The target is a CDI immunity protein domain-containing protein from Gammaproteobacteria, possibly a single domain of it: MRDEFNELGEPKNPEWVIKHCIYRIRTSRYFLAHVEHLIKEGEASGELDWSIHKWDESVGEDYEVEPYEGFMAYVGPGEHGFGFGDDKEFEAYCSETELNDYLLEAMEWYCKKNPEQVDEVEKLKLMLSPLSH

The starting binder is a nanobody (VHH): DVQLVESGGGVVQPGGSLRLSCVASGYSVSSLNMGWYRQAPGKEREKVAHIRTDGSTKYADSAKGRFTISRDESKNTVYLQMNSLRPEDTAAYYCRAANKLRYIAYWGQGTLVTVSS

This is the structural model for those sequences.
Amino acid sequence: MRDEFNELGEPKNPEWVIKHCIYRIRTSRYFLAHVEHLIKEGEASGELDWSIHKWDESVGEDYEVEPYEGFMAYVGPGEHGFGFGDDKEFEAYCSETELNDYLLEAMEWYCKKNPEQVDEVEKLKLMLSPLSH
Amino acid sequence: DVQLVESGGGVVQPGGSLRLSCVASGYSVSSLNMGWYRQAPGKEREKVAHIRTDGSTKYADSAKGRFTISRDESKNTVYLQMNSLRPEDTAAYYCRAANKLRYIAYWGQGTLVTVSS
């Protein structure tokens, strides 16, 4: 688990923040619930101060932030696991397409670990993006 | 970690009133942007009202003039006073707390409001 953080290196770029949040989802006992909630409601969050939020008016009002495209990922002070002092925090943005790619990768990893759940994972993949016509 | 417990739901007749309460623990309600949401059966969840850390409030059009959000910092509680209730106000009502410094939100488990003739 910690080796995955080390593989991403230090939190020096936006990709690290996004992948950290995906890592938290992957290591949760509630993986499928997090993925489903993120697809349906545009948000996921958990213990140790991490979150991902798709922009909407409610997000702007509730967090008092300016509009952004796609999703914002956040990792709070002391929650990143790299010992960078407790007051450091990180945020980054990604498109819906980028997030969907990360989620597809995570779901494929999950299926390899949990082959009995393949039907549930396939349902979530269909919800993620309708096939183009 | 913030925990929210709603109460005050129940069954009332049209034109009646209810006051919902949301008791928070783990953070002061004055440090959180607090809100009420509702979800009727078969419908998407919608914001009803919010109160921000600076005390400013906002209401959905369906709630304006009938509902009032307020907070009591001494009890760490946020209220939704609902007057002139209508059958279409029937829903599960949820308290939401948003920490704008940490980009994290918390939800209560909800309290049911039924407005029936």

Residues are numbered sequentially along each chain, not by an antibody scheme. The site on the target includes an acidic helical stretch carrying Glu57, Glu61, Asp62 and Tyr63, followed by Glu64 and Val65 in a loop. Strands contribute Ser45, Ser51, His53, Met72 and Tyr74, and another loop adds Glu47 and Leu48.

In the starting binder, Lys47, Lys58, Arg96 and Lys100 form salt bridges with the acidic stretch, while Tyr103 in CDR3 reaches the strands. All structures and outcomes here come from computed predictions of the interface, not from measurements. Each mutant is made from, and compared with, the parent sequence, meaning the best design so far.

## R52Y + A98V

The R52Y + A98V mutant underperforms the parent sequence in silico. In the parent, binder Arg52 in CDR2 lies against target Glu61 and Glu64 and hydrogen-bonds to the Glu61 backbone, while binder Ala98 in CDR3 rests on target Asp62 and Tyr63. The mutant cannot be placed reliably, so its contacts are unknown. Either the lost charge or the branched valine could be responsible.

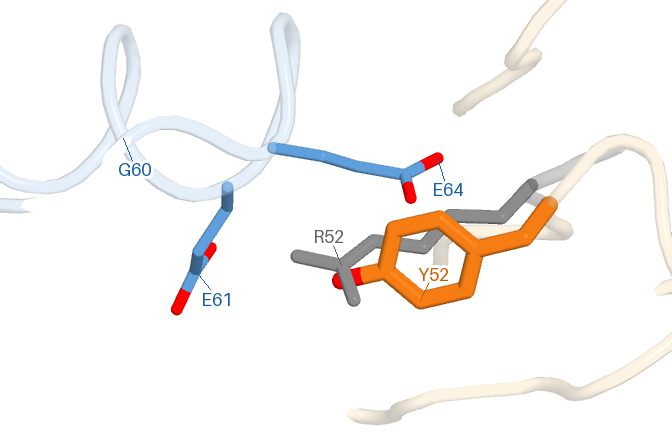
R52Y near target Gly60, Glu61 and Glu64, with the old side chain in gray, the new one in orange and target residues in blue. The close-ups each come from a single predicted structure, whose polar contacts are dashed; the discussion ignores those that don't recur across predictions.

## H50K + R102L

Predicted affinity decreases with H50K + R102L. In CDR2, the binder trades a histidine resting on target Glu61 for a lysine that pairs with Glu61 and Asp62, but its framework Lys47 loses Asp62. In CDR3, Leu102 touches target Tyr74 and gives up arginine's salt bridge to Asp49 and contact with Pro77. The new charge pairs may simply fail to repay those lost.

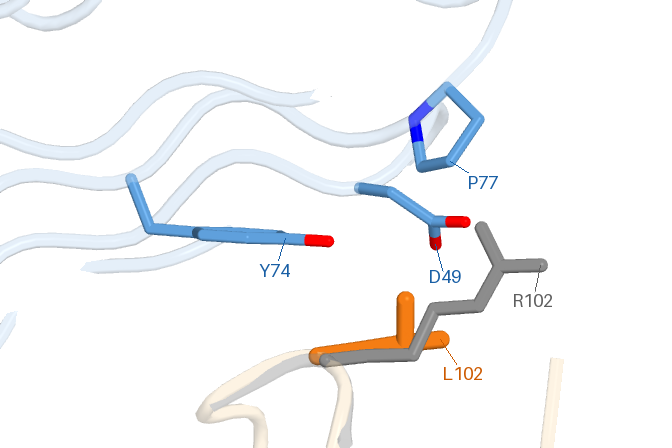
R102L with target Asp49, Tyr74 and Pro77.

## R96K + A98Y

With R96K + A98Y, predicted affinity decreases sharply. Both CDR3 positions meet target Asp62 in the parent, Arg96 through a salt bridge and Ala98 through close contact that extends to target Tyr63. No dependable model of the mutant complex emerges. Tyrosine may be too large for the alanine's space, and lysine may reach the acid less well.

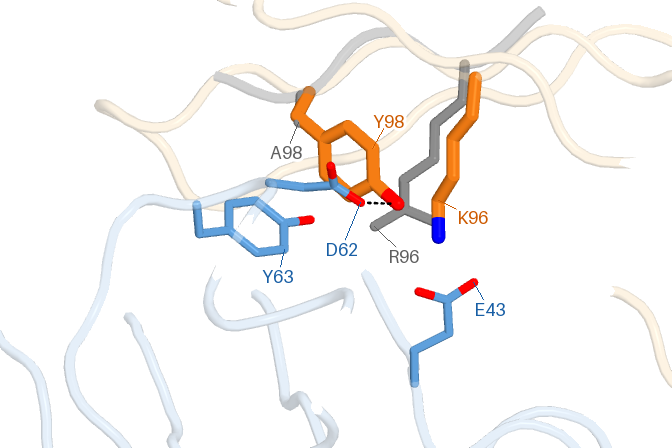
R96K and A98Y with target Glu43, Asp62 and Tyr63.

## R52Y + Y103F

The R52Y + Y103F mutant outperforms the parent sequence in silico, and both substitutions are carried forward. Binder Tyr52 still lies against target Glu61 and Glu64. Arginine's hydrogen bond to the Glu61 backbone is gone, but binder Asn33 and His50 now bond to that backbone, and Asn33 also settles against target Asp62.

Binder Phe103 keeps tyrosine's backbone hydrogen bonds to target Ser51 and His53 and its contacts with Tyr63, Val65, Met72 and Tyr74. The gain may come from a closer fit along the helix, although neither substitution is isolated. Since Tyr52 is accepted here, A98V becomes the likelier liability in the first mutant.

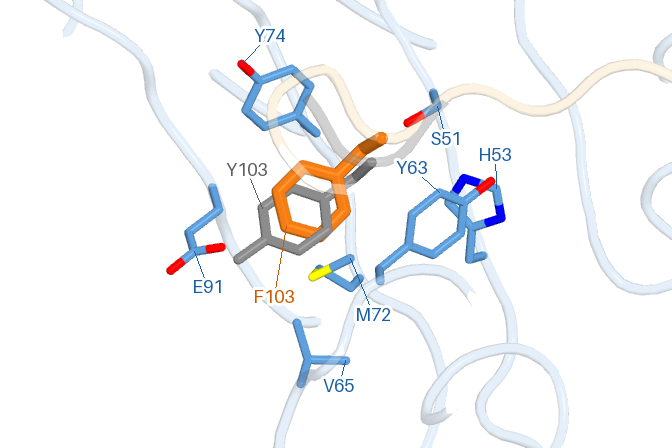
Y103F among target Ser51, His53, Tyr63, Val65, Met72 and Tyr74.

## F103G

F103G causes a large decrease in predicted affinity. It removes the binder ring that sits among target Tyr63, Val65, Met72 and Tyr74, and the binder's placement becomes uncertain. Covering this hydrophobic patch appears central to the interface. Glycine's flexibility may also unsettle the backbone that bonds to target Ser51 and His53.

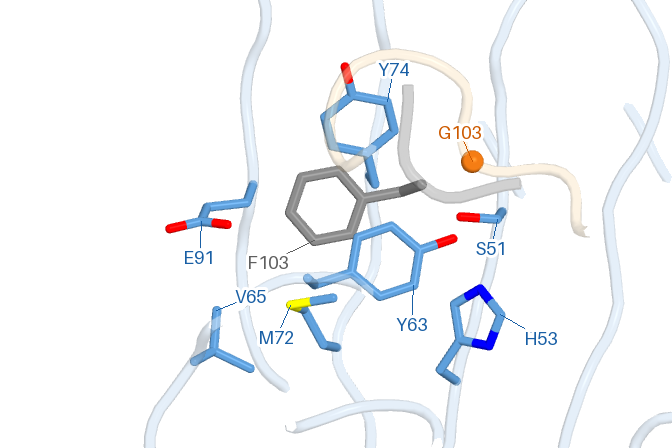
F103G among target Ser51, His53, Tyr63, Val65, Met72 and Tyr74.

## L101D + I104F

Predicted affinity increases with L101D + I104F, which becomes the parent sequence. Binder Ile104 only grazes target Ser45, Gly46 and Tyr63, whereas Phe104 lies against Ser45, Glu47 and Leu48. Binder Asp101 loses leucine's backbone hydrogen bond to target Tyr74 and makes little contact.

Between them, binder Arg102 leaves its salt bridge with target Asp49 to rest on Leu48 and hydrogen-bond to the Leu48 backbone and to Tyr74. Binder Lys100 loses its salt bridge to target Glu64. A closer fit around the target loop plausibly outweighs the lost charge pairs.

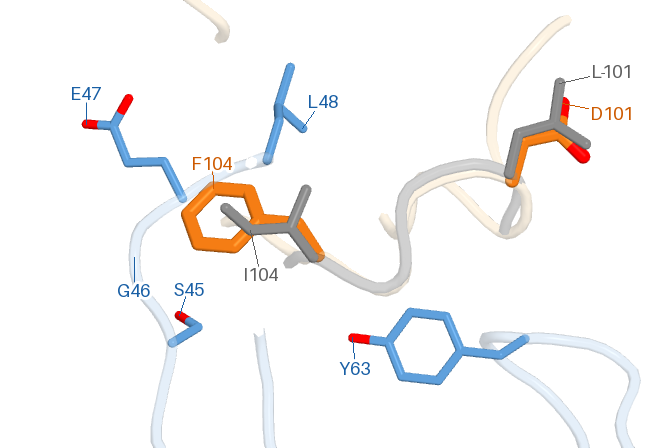
L101D and I104F with target Ser45, Gly46, Glu47, Leu48 and Tyr63.

## K100R

The K100R mutant underperforms in silico. Arginine at this CDR3 position keeps lysine's contacts with target Tyr63 and Glu64 and adds a salt bridge to Glu64. The contacts do not explain the decline, and they show that an extra salt bridge need not improve a prediction.

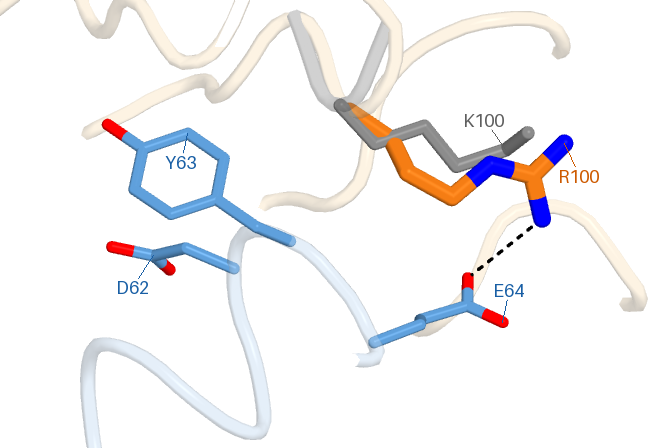
K100R beside target Asp62, Tyr63 and Glu64.

## N99D + R102M

N99D + R102M underperforms the parent sequence by a wide margin in silico. In the parent, binder Asn99 only brushes target Leu48 and Tyr63, while binder Arg102 hydrogen-bonds to the target's Leu48 backbone and Tyr74. The mutant has no trustworthy modelled position. Methionine cannot donate those bonds, and aspartate brings negative charge toward an acidic target, so either could contribute.

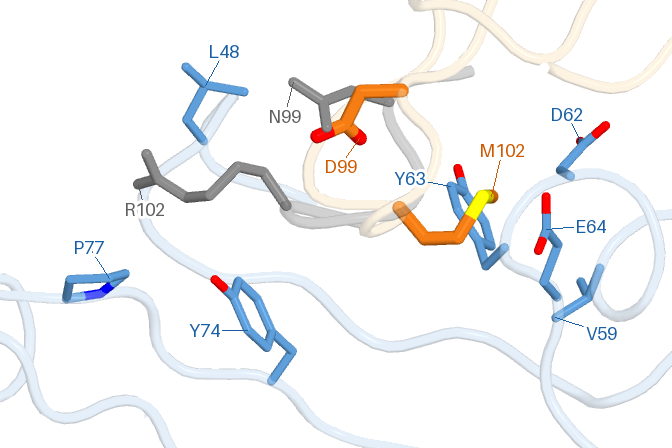
N99D and R102M, laid onto the parent's pose, with target residues including Leu48, Asp62, Tyr63, Tyr74 and Pro77.

## F104L

With F104L, predicted affinity decreases. Leucine loses the ring's contacts with target Ser45, Glu47 and Leu48 and merely skims the nearby surface. Binder Arg102 also lets go of target Leu48 and Tyr74 and returns to Asp49. This single substitution suggests that Phe104 both supplies its own contacts and helps position its neighbour.

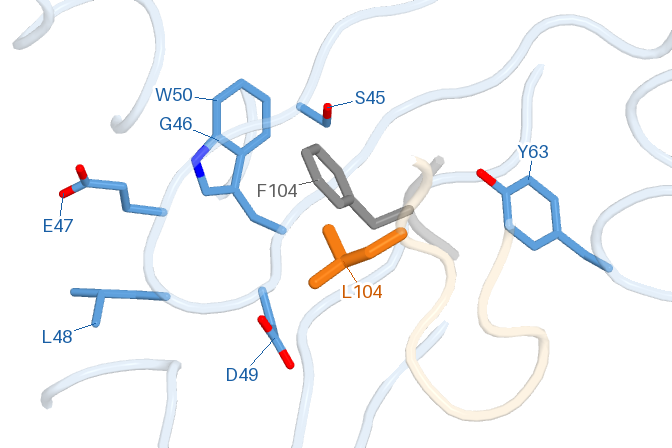
F104L beside target Ser45 through Trp50 and Tyr63.

## Y52K + K100R

Predicted affinity decreases steeply for Y52K + K100R. Binder Lys52 hardly reaches target Glu61 and Glu64, where tyrosine makes close contact, while binder Arg100 again pairs with Glu64. Elsewhere, binder Lys47 loses its salt bridge to target Asp62, and target Glu61 loses its backbone bond to binder His50 and its close contact with binder Lys58. Binder Asp1 also approaches the like-charged target Glu47. The drop exceeds that for K100R alone, suggesting that positive charge is a poor replacement for the ring at position 52.

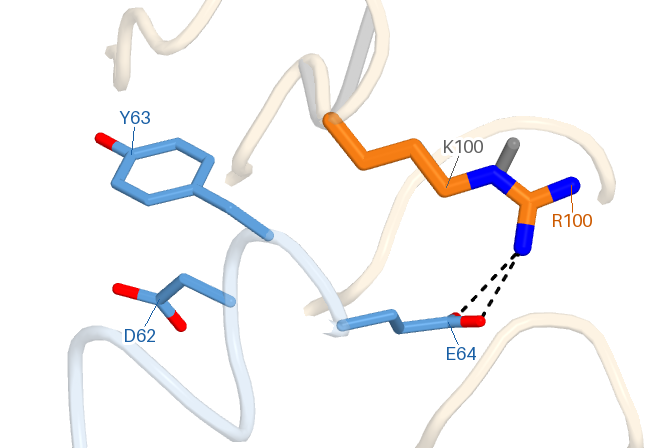
K100R with target Asp62, Tyr63 and Glu64.

## F103H + F104I

The F103H + F104I mutant underperforms in silico. Binder His103 still touches target Tyr63, Met72 and Tyr74 but loses Val65 and the backbone bonds to Ser51 and His53. Binder Ile104 gives up target Ser45, Glu47 and Leu48. As with F104L, binder Arg102 swaps target Leu48 and Tyr74 for Asp49. A new backbone bond from binder Asp101 to target Tyr74 apparently cannot make up for the smaller side chains.

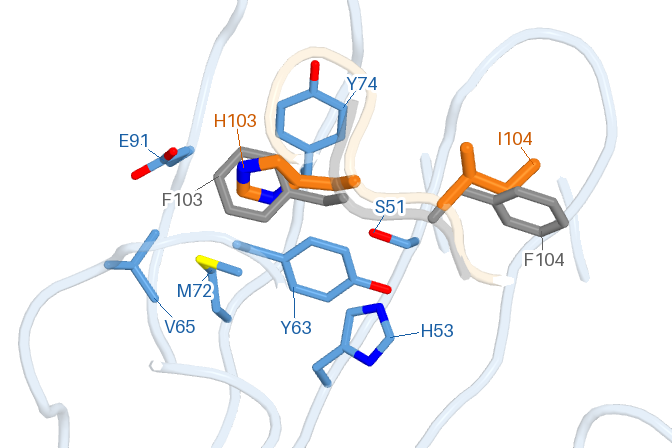
F103H and F104I with target Ser51, His53, Tyr63, Val65, Met72 and Tyr74.

## N99L

N99L outperforms the parent sequence in silico and is carried forward. Like asparagine, leucine at this CDR3 position makes only glancing contact with target Leu48 and Tyr63. Binder Lys100 regains its salt bridge to target Glu64, while binder Arg96 loses one to target Glu43. Direct contacts do not account for the gain, which might reflect a change in the loop's preferred shape.

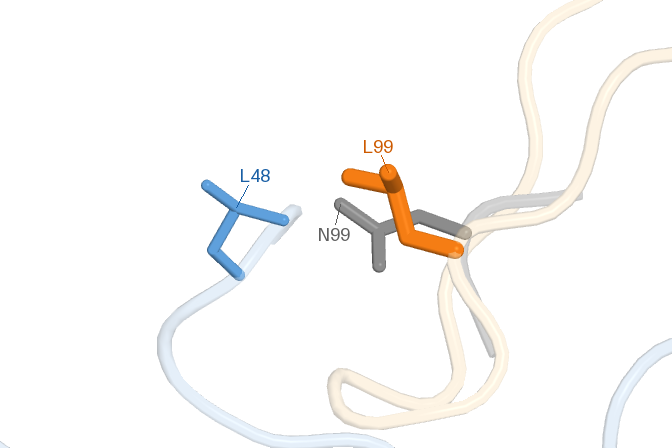
N99L near target Leu48.

## F103Y

F103Y leaves predicted affinity about the same, so the parent sequence keeps Phe103. Tyrosine preserves the ring contacts and backbone bonds and also reaches target Glu91 with a hydrogen bond. That bond may only repay the cost of taking the polar groups out of water. The tie hints that R52Y drives the earlier R52Y + Y103F gain, though the surrounding sequence now differs.

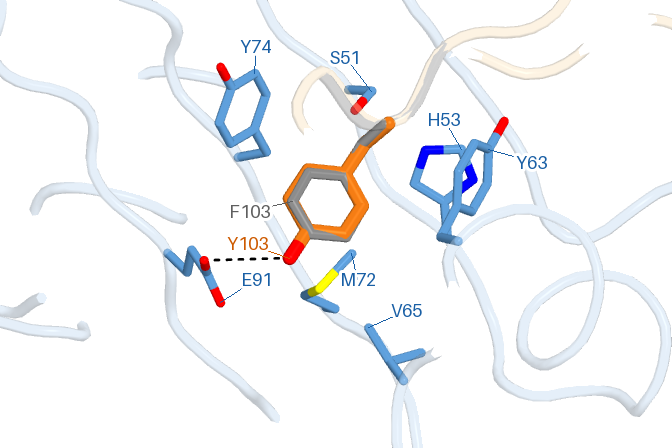
F103Y among target Ser51, His53, Tyr63, Val65, Met72, Tyr74 and Glu91.

## K58R + F104V

Predicted affinity decreases with K58R + F104V. Binder Lys58 in CDR2 forms salt bridges to target Glu57 and Glu61, but arginine, despite its equal charge, only skims Glu61. Binder Val104 retains target Glu47 and loses Ser45 and Leu48. Binder Arg96 regains target Glu43, while binder Asp1 comes near the like-charged Glu47. Both substitutions shed contacts, so either may be at fault.

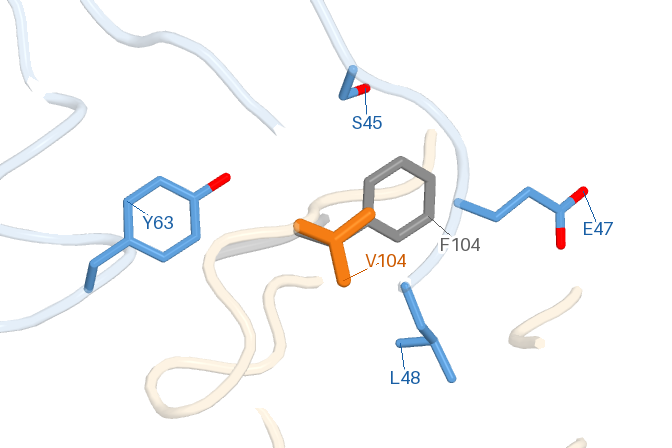
F104V with target Ser45, Glu47, Leu48 and Tyr63.

## A98L + F104M

The A98L + F104M mutant greatly underperforms in silico. Its complex is too uncertain for contacts to be read. In the parent, binder Ala98 fits against target Asp62 and Tyr63, and binder Phe104 covers target Ser45, Glu47 and Leu48. Crowding at position 98 would fit the valine and tyrosine results too, but each of these mutants carries a second substitution.

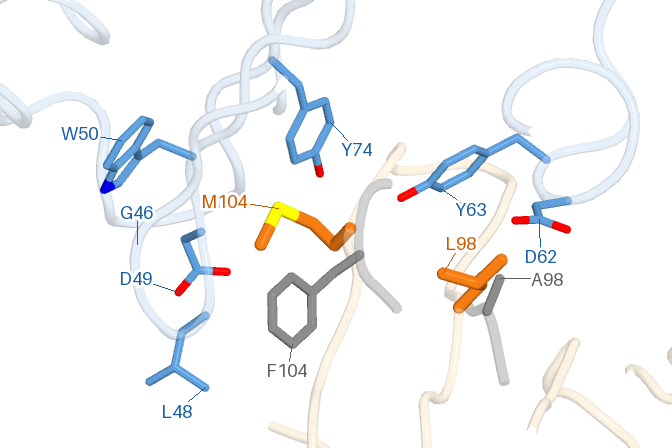
A98L and F104M with target residues including Leu48, Asp49, Trp50, Asp62 and Tyr63.

## Y52K + F104V

Y52K + F104V brings a large decrease in predicted affinity. With both rings gone, binder Lys52 scarcely meets target Glu61 and Glu64, and binder Val104 only grazes target Glu47, Leu48 and Tyr63. Target Asp62 loses its close contact with binder Asn33 and its salt bridge to binder Lys47, and target Ser58 loses its hydrogen bond to binder Tyr37. The rings may therefore help seat the polar contacts around them.

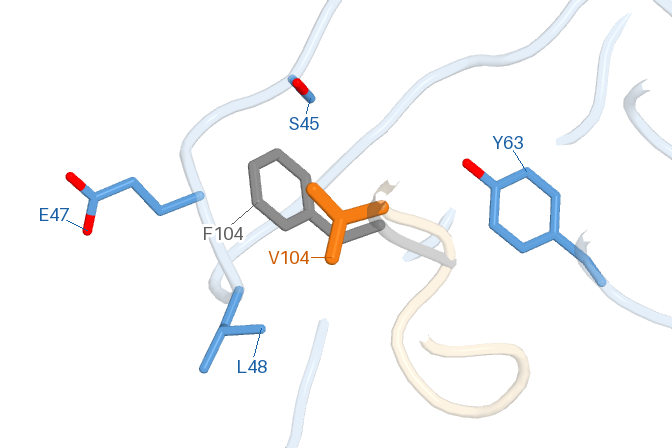
F104V beside target Ser45, Glu47, Leu48 and Tyr63.

## L99M

The L99M mutant roughly matches the parent sequence in silico, and Leu99 stays. Both binder side chains make only marginal contact with target Leu48 and Tyr63. This peripheral position seems to accept either hydrophobic residue.

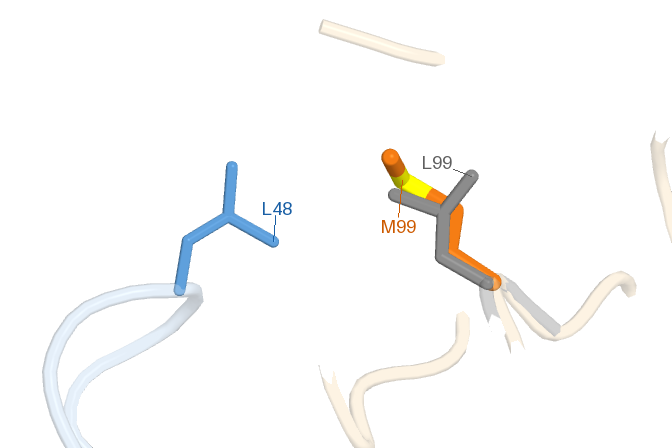
L99M near target Leu48.

## R102G + F103H

With R102G + F103H, predicted affinity decreases sharply. Binder Gly102 has no side chain to hold target Leu48 and Tyr74. Binder His103 gains a hydrogen bond to target Glu91 but loses Ser51 and Val65. Binder Phe104 slips off target Leu48, and binder Asn33 loses its bond to the target's Glu61 backbone. Binder Asp101 gains a backbone bond to target Tyr74 but sits near the like-charged Glu89. Lost contacts and a more flexible CDR3 probably both contribute.

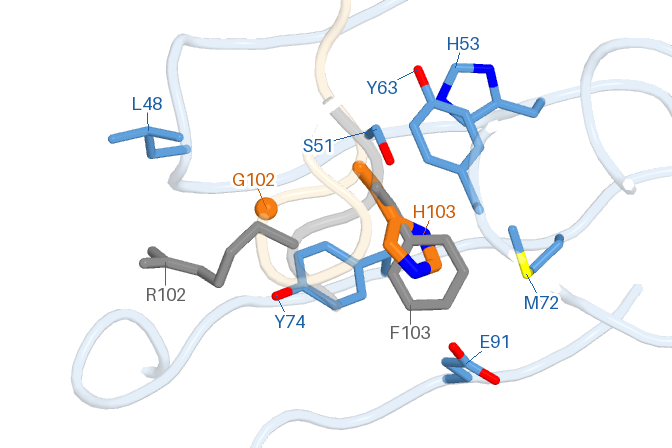
R102G and F103H with target Leu48, Ser51, His53, Tyr63, Met72, Tyr74 and Glu91.

## The resulting design

The best design carries R52Y + N99L + L101D + Y103F + I104F. It far outperforms the starting nanobody in silico, and its interface is predicted with confidence.

Its sequence is: DVQLVESGGGVVQPGGSLRLSCVASGYSVSSLNMGWYRQAPGKEREKVAHIYTDGSTKYADSAKGRFTISRDESKNTVYLQMNSLRPEDTAAYYCRAALKDRFFAYWGQGTLVTVSS

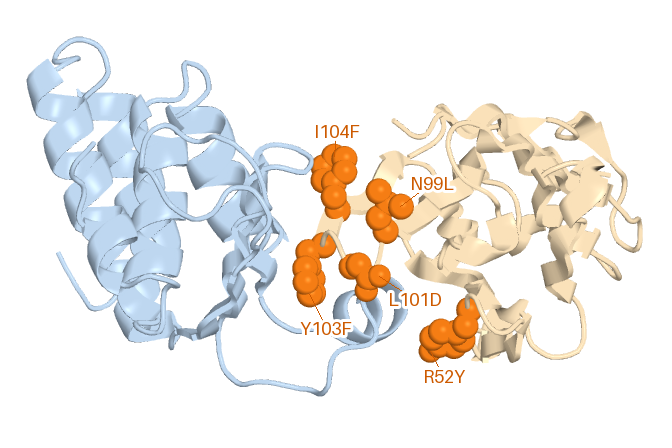
The whole final complex, with the target in pale blue, the binder in pale orange and side chains that differ from the start as orange spheres.

## What the target wants from a binder

The predictions favor aromatic rings at binder positions 52, 103 and 104. Phenylalanine or tyrosine at 103 covers the target's Tyr63, Val65, Met72 and Tyr74 patch. Phe104 covers target Ser45, Glu47 and Leu48, and appears to help binder Arg102 hydrogen-bond to the Leu48 backbone and Tyr74. Tyr52 lies along target Glu61 and Glu64.

Along the target's acidic stretch, the favored design keeps salt bridges from binder Lys47, Lys58, Arg96 and Lys100, with hydrogen bonds from binder Asn33, Tyr37 and His50. It also keeps a small alanine at 98, while leucine or methionine suits 99.

The predictions argue most directly against removing the ring at binder position 103, replacing Phe104 with an aliphatic side chain, and exchanging Lys100 for arginine. Paired substitutions also caution against bulk at 98, lysine at 52, arginine at 58, histidine at 103 and loss of Arg102. Although the site is acidic, close fit appears to do more for predicted affinity than additional positive charge.